Student: The target is UPF0237 protein DEQ85_05000, from Bacillota.

Target sequence: MKAIVTIVGKDQVGIIANVCSQLAACNINILEISQKIMDGFFTMMLVTDLSGCKQPLDEVSELLKTCAEGKTLSIRIQREDMFDAMYKL

Starting nanobody, numbered sequentially: DVQLVESGGGLVQPGGSLRLSCAASESIVSRYSMAWYRQGPGEQRELVAVILRSGFINYADSVKGRFTISRDNAKNMVYLLMSNLRPEDTAVYYCNRPSRKPWGQGTQVTVSS

Computed backbone of the complex, before any changes:
Amino acid sequence: MKAIVTIVGKDQVGIIANVCSQLAACNINILEISQKIMDGFFTMMLVTDLSGCKQPLDEVSELLKTCAEGKTLSIRIQREDMFDAMYKL
Amino acid sequence: DVQLVESGGGLVQPGGSLRLSCAASESIVSRYSMAWYRQGPGEQRELVAVILRSGFINYADSVKGRFTISRDNAKNMVYLLMSNLRPEDTAVYYCNRPSRKPWGQGTQVTVSS
């Protein structure tokens, strides 16, 4: 099962390292990384493989949100099939 | 409203140990993920340890191998056992559900020779 991690916000220092550490702790492999900085906004998408992850997706979501505590950031994780459905008009 | 009360802090020498306790006013420890955070002087609050509902545990790299998070569902308590303490562990320690407000008063830990 694949999932998309989306990070949006203005605080870039340490974000990538922290998110990657939390994903690694859950045995989640990062397959692709896409990042763009536009007018001060940081936007990053990670395509991840959850096949080795034993935690349910809602617990992974809780863990990732700890990375955004006290920062101007939004971090979400969504299943790839649900992510595709949401962005197909 | 759920109230969370931290305790167990104090002054300790480098290399020492402390056990912090977090008492919840309701039976939330078994139903929700719980975390310890800390905030040093002039610093942002940072995650120290998290225990998920499933029992999965993760630590900040700076405390891994020295700190142990645990919970007692029957007593509605969360603990942080801190060992081999260093001066840089000096902070106010808070417990909460991940990304939830409000914060409690916290408990001060001071590591000084």

Tutor: All structures and effects on binding here come from computational prediction, not from measurement.

Student: The first mutant carries L52I and P98T. The nanobody's L52, in CDR2, rests against the target's E59, and P98, in CDR3, against the target's T66. How does it fare?

Tutor: It scores below the starting design, which remains our working design. No reliable bound arrangement emerges. Both new side chains branch close to the backbone and may fit less well, but either could be responsible.

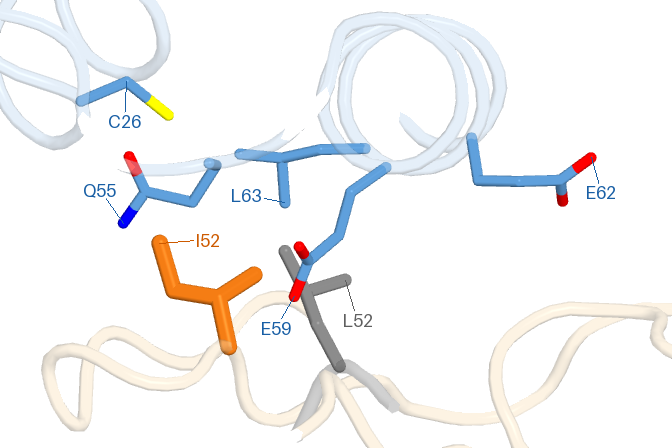
L52I near the target's E59 and L63, with the old side chain gray, the new one orange and target residues blue. Only one of the repeated predictions is pictured each time, with dashes for its possible hydrogen bonds; the text goes by what most predictions agree on, which may be fewer bonds.

Student: What about S33A? This CDR1 serine hydrogen-bonds to the target's E62.

Tutor: That scores above the start and becomes the working design. A33 nestles against E62, with a backbone hydrogen bond to it. The binder's V50 also reaches the target's T66, while the binder's N58 loses its bond to Q22. Apparently a snug methyl group serves better here than a hydroxyl.

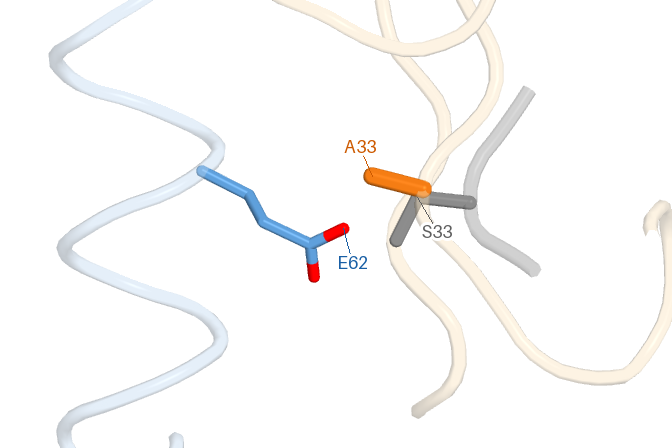
S33A beside the target's E62.

Student: Next come V50I, S54E and S99T. On the target, V50 touches T66, S54 hydrogen-bonds to E59 through backbone and side chain, and S99 meets K65 and makes a backbone bond to E69.

Tutor: The mutant scores far below the working design, and its placement is uncertain. A glutamate beside the target's E59 could be repelled, though that substitution isn't tested alone.

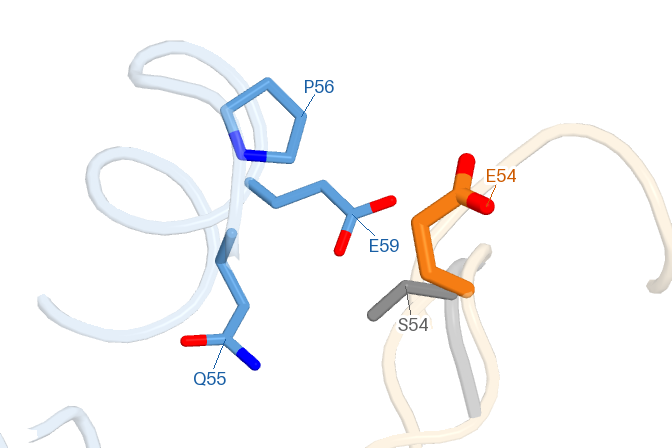
S54E overlaid on the earlier pose, near the target's Q55, P56 and E59.

Student: And L52R with S99H? L52 now lies against the target's E59 and L63, and S99 against K65 and E69.

Tutor: Far below again, with no trustworthy complex. Arginine might seem a match for E59, but it may sacrifice leucine's nonpolar contact with L63. The histidine could also contribute.

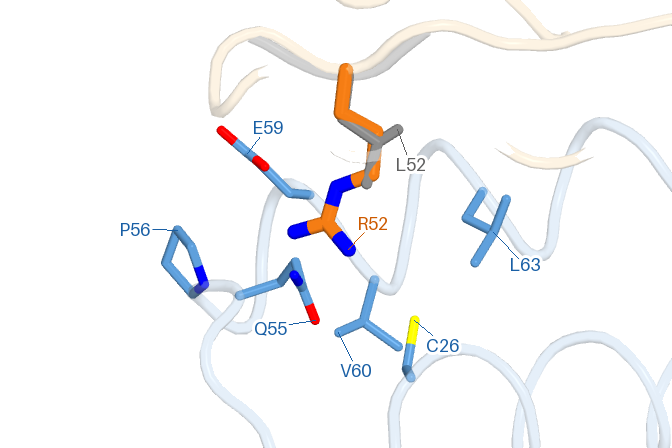
L52R overlaid on the earlier pose, near the target's E59, V60 and L63.

Student: Suppose we combine L52F, R53F and S99Y. Besides those L52 and S99 contacts, this involves R53, which forms salt bridges with the target's D58 and E59.

Tutor: The result scores well below the working design and finds no convincing pose. Phenylalanine cannot make those salt bridges, and the added rings may crowd the interface.

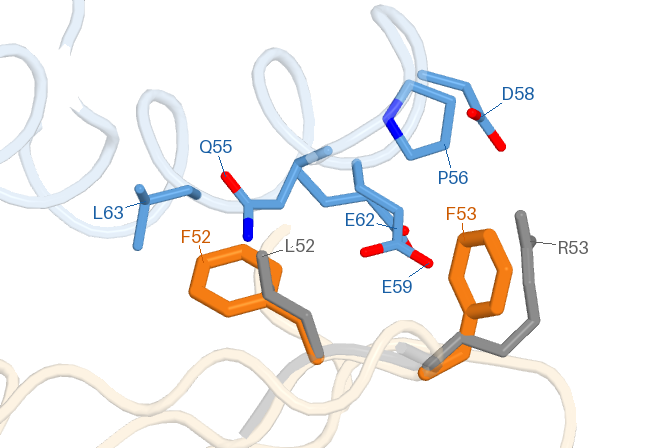
L52F and R53F overlaid on the earlier pose, near the target's D58, E59 and L63.

Student: How about R31K and A33S in CDR1? R31 has no lasting target contact, while A33 sits against the target's E62.

Tutor: This pair scores below the working design, with its docking unresolved. That fits the earlier preference for alanine at 33, although R31K may matter too.

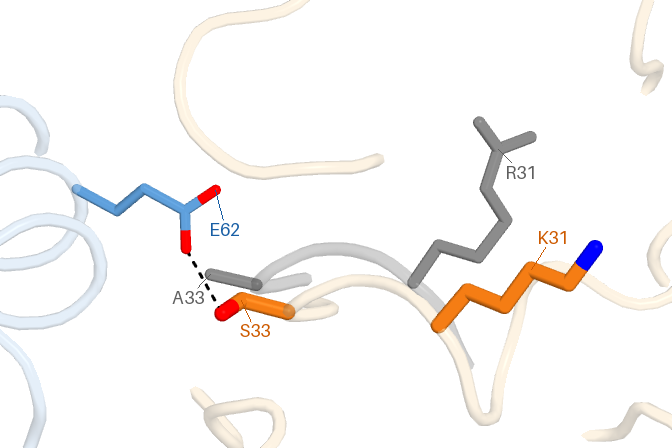
A33S and R31K, with the target's E62.

Student: Then Y32I and S54V? Y32 only grazes the target's E62, and S54 bonds to E59.

Tutor: They score far below the working design, and the prediction doesn't settle on a binding mode. Valine lacks serine's hydroxyl and may be too bulky for this spot, but its effect can't be separated from the isoleucine's.

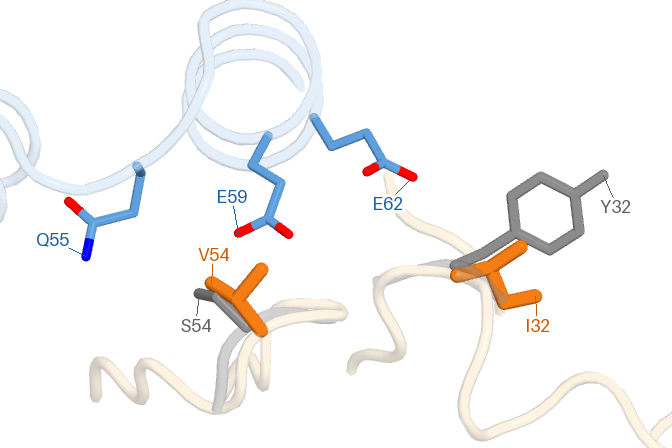
S54V and Y32I overlaid on the earlier pose, near the target's E59 and E62.

Student: Take V50L, L52M and R53G, all in CDR2. The old residues contact the target's T66, its E59 and L63, and its D58 and E59, respectively.

Tutor: That mutant lands far below, without a dependable pose. Glycine removes the positive charge facing an acidic patch, a plausible cost, and the other substitutions may disturb the packing.

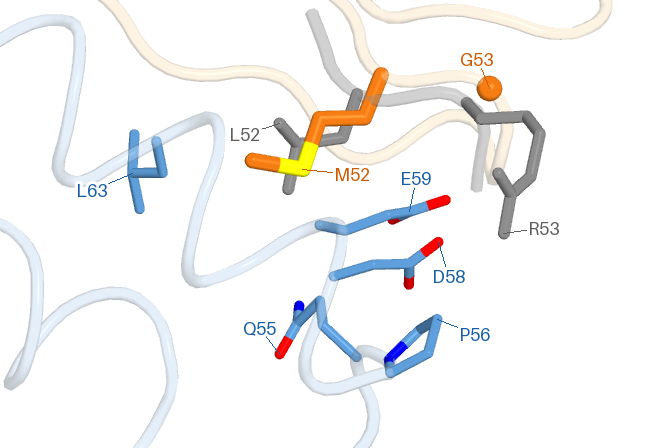
L52M and R53G near the target's D58, E59 and L63.

Student: What if V50I and S99H are paired? V50 meets the target's T66, and S99 its K65 and E69.

Tutor: They score below the working design, so we keep the one with only S33A. The complex is again uncertain. Both side chains grow, perhaps more than the space along this target helix allows.

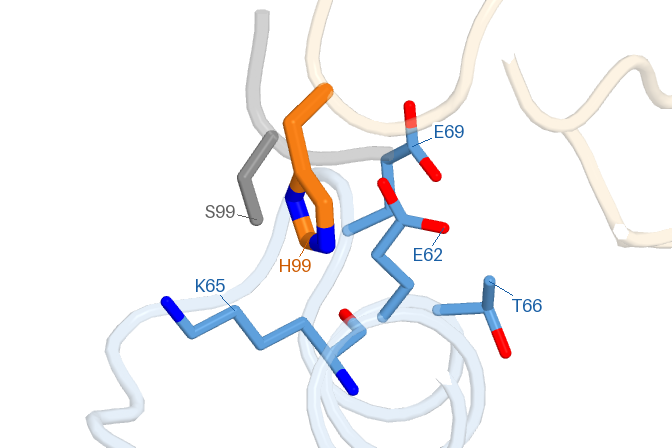
S99H near the target's K65, T66 and E69.

Student: Now Y32G, V50W and P98K. Y32 brushes the target's E62, V50 touches T66, and P98 lies against both.

Tutor: This scores far below the working design, and no clear interface forms. Tryptophan and lysine put much larger groups around T66, while gaining glycine and losing proline could loosen the loops.

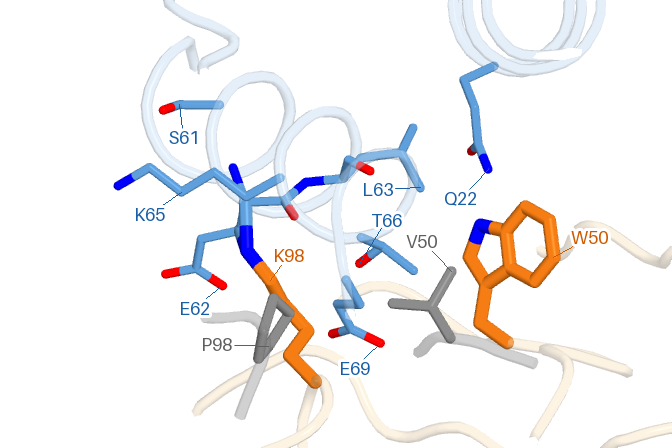
P98K and V50W near the target's E62, L63 and T66.

Student: What does A33F do alone, replacing the alanine tucked against the target's E62?

Tutor: It drops the design far below the working one, leaving no credible pose. Since alanine outdoes both serine and phenylalanine, the position seems to need something small as well as nonpolar.

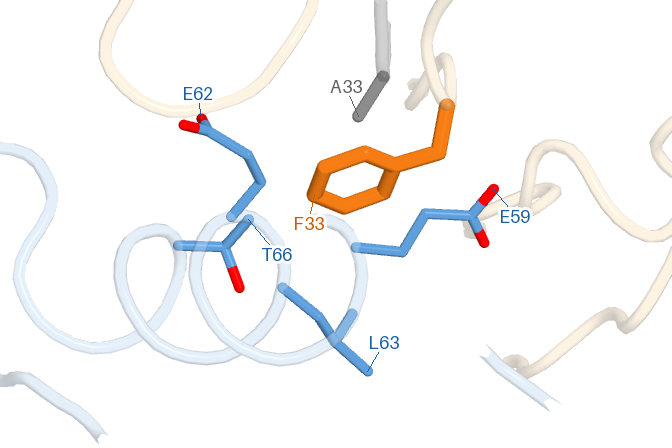
A33F near the target's E59, E62, L63 and T66.

Student: And F56E? This CDR2 ring rests on the target's A25, C26 and Q55.

Tutor: It scores far below the working design and can't be placed reliably. A25 and C26 offer a largely nonpolar surface, where a charged carboxylate is probably a poor replacement for a ring.

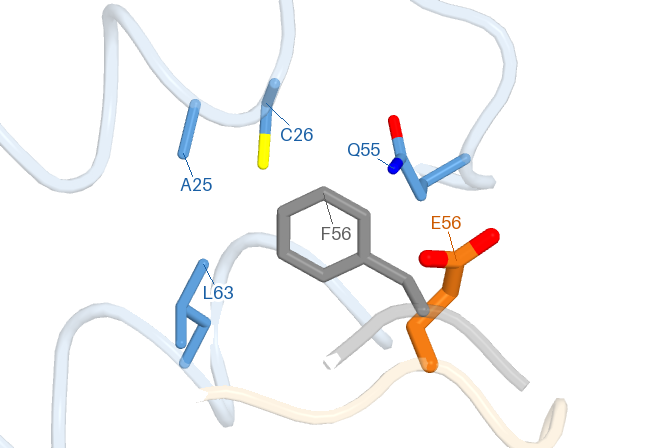
F56E near the target's A25, C26 and Q55.

Student: Would F56N, a neutral residue facing the same patch, behave differently?

Tutor: It too scores far below, with no well-defined complex. So charge alone is unlikely to explain the glutamate result. Losing the ring's broad nonpolar contact fits both.

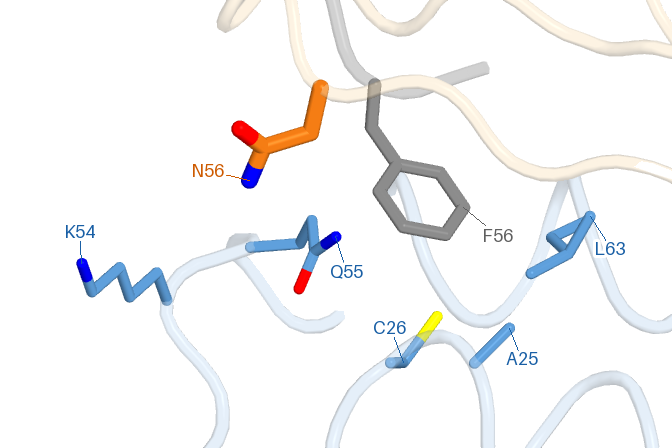
F56N near the target's A25, C26 and Q55.

Student: Next are S54G and N58R in CDR2. S54 bonds to the target's E59, and N58 only skims Q22, A25 and L63.

Tutor: This mutant scores far above the working design and takes its place. R58 hydrogen-bonds to Q22 and lies along A25 and L63, while G54 keeps the backbone bond to E59. The framework's R45 also gains a salt bridge to the target's E69. Arginine's long stem and polar tip seem suited to this mixed surface, though glycine may share the credit.

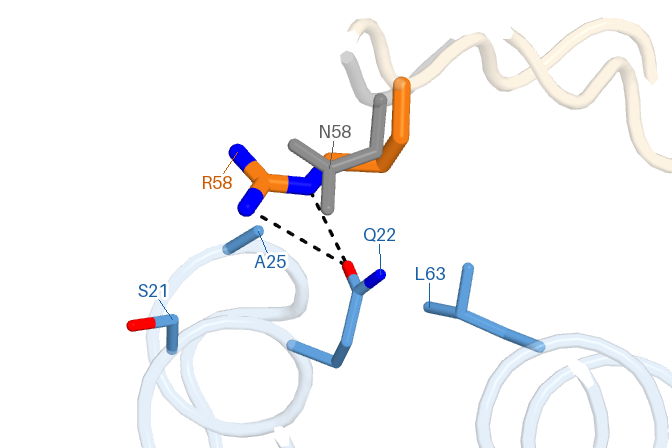
N58R near the target's Q22, A25 and L63.

Student: What of Y32H, R53K and R100Y? Y32 grazes the target's E62, R53 pairs with D58 and E59, and R100 in CDR3 has no consistent partner.

Tutor: Together they score above the working design, and all are carried forward. H32 hydrogen-bonds to E62, K53 keeps the D58 salt bridge and still touches E59, and Y100 just reaches the target's E69. The binder's R45 loses its salt bridge and S99 its K65 contact. The new histidine bond may outweigh those losses, but nothing isolates it.

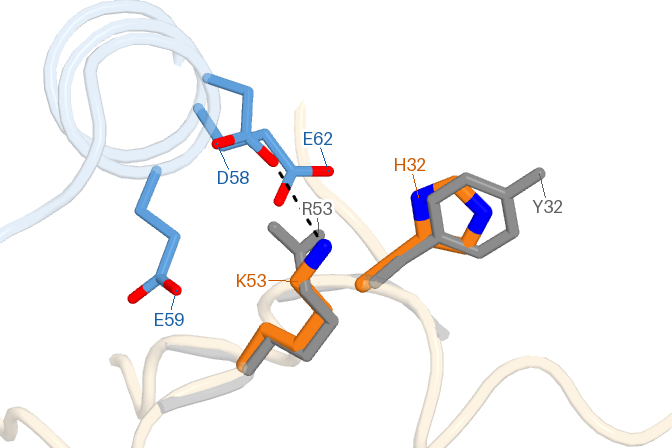
R53K and Y32H near the target's D58, E59 and E62.

Student: How does P98L do by itself? The proline sits against the target's E62 and T66.

Tutor: It scores far below the working design, and the binding mode becomes uncertain. Mutants carrying threonine or lysine here also fell, so proline's compact ring or its hold on the CDR3 backbone probably matters.

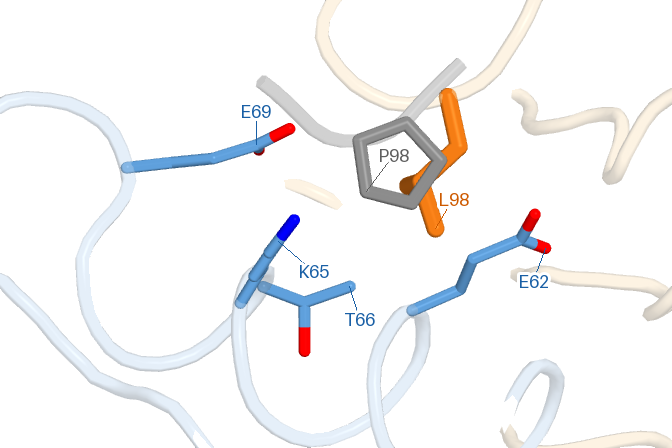
P98L near the target's E62, K65 and T66.

Student: And L52E with Y100F? L52 contacts the target's E59 and L63, while Y100 hardly meets E69.

Tutor: Far below the working design, with no firm pose. I suspect the glutamate, which brings negative charge beside E59 and removes nonpolar contact with L63. Still, position 52 never changes alone.

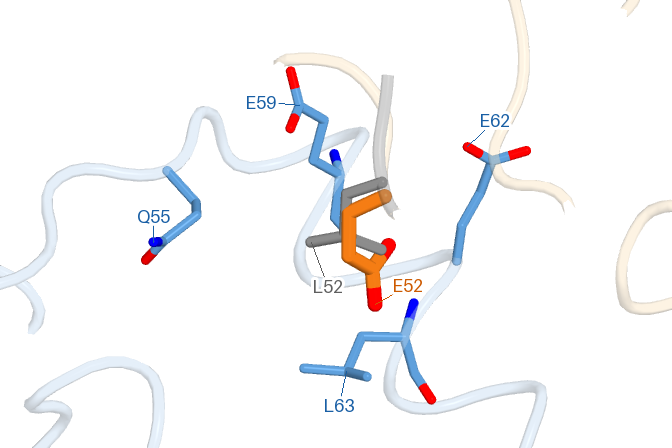
L52E overlaid on the earlier pose, near the target's E59, E62 and L63.

Student: Suppose H32Y, A33S and R58N restore the original residues. H32 and A33 bond to the target's E62, and R58 engages Q22, A25 and L63.

Tutor: The mutant scores far below the working design. S33 still bonds to and touches E62, and N58 bonds to Q22. However, Y32 has no stable contact, and the packing against A25 and L63 is gone. Those losses probably contribute, suggesting that reaching Q22 is only part of arginine's value.

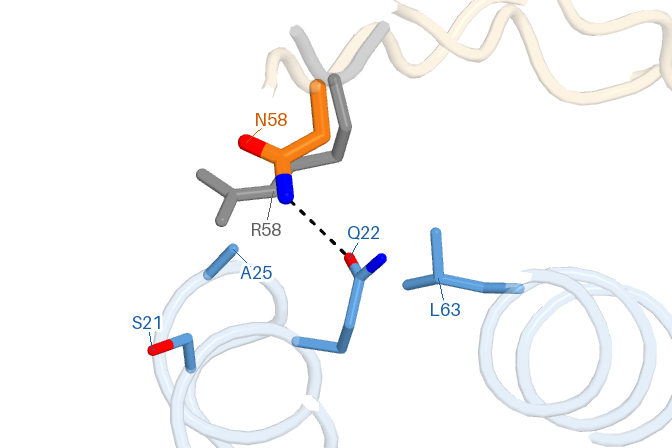
R58N near the target's Q22, A25 and L63.

Student: What about F56Y and S99N? F56 covers the target's A25, C26 and Q55, and S99 makes a backbone bond to E69.

Tutor: They score below the working design, which stays. Y56 hydrogen-bonds to the backbone of A25 and still touches Q55, but no longer packs against A25 and C26. N99 keeps the E69 bond and adds contact with the target's K65. As with the other substitutions at 56, lost nonpolar contact is a likely cost, though S99N may play a part.

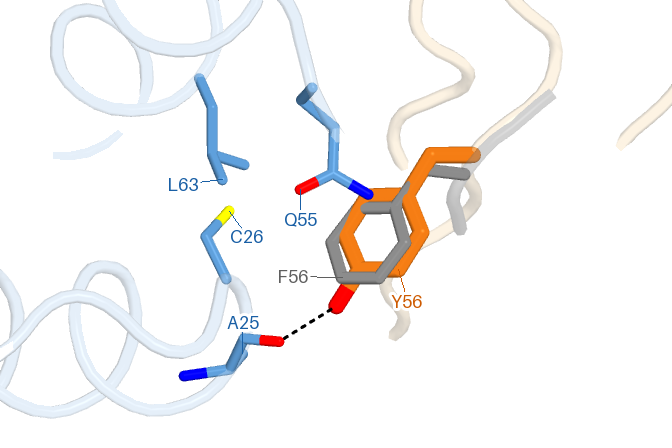
F56Y near the target's A25, C26 and Q55.

Student: Which design is best overall?

Tutor: The one with Y32H, S33A, R53K, S54G, N58R and R100Y. It scores far above the start, and its predicted interface is moderately confident.

Final sequence: DVQLVESGGGLVQPGGSLRLSCAASESIVSRHAMAWYRQGPGEQRELVAVILKGGFIRYADSVKGRFTISRDNAKNMVYLLMSNLRPEDTAVYYCNRPSYKPWGQGTQVTVSS

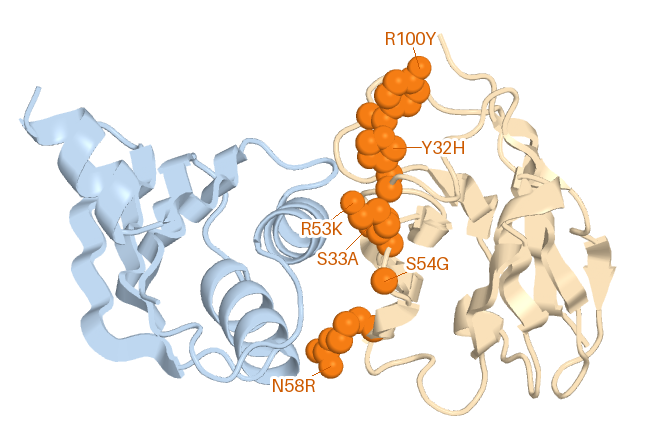
The final complex, with the target pale blue, the binder pale orange and the changed side chains as orange spheres.

Student: So what does this target want from a binder?

Tutor: The predictions favor F56 over the target's A25 and C26, small nonpolar A33 against E62, and P98 against E62 and T66. Single substitutions support each of these.

From combined substitutions, and so less certainly, they favor a long R58 reaching Q22, A25 and L63, a positive residue at 53 facing D58, and H32 bonding to E62. They also favor compact nonpolar V50 and L52 against T66 and L63, with small residues at 54 and 99 making backbone bonds to E59 and E69. The framework's L47 adds contact with T66, and Y37 and W103 with E69.

They disfavor bulk at 33, polar replacements for F56 and loss of P98, and probably larger residues at 50 or negative charge beside the target's E59.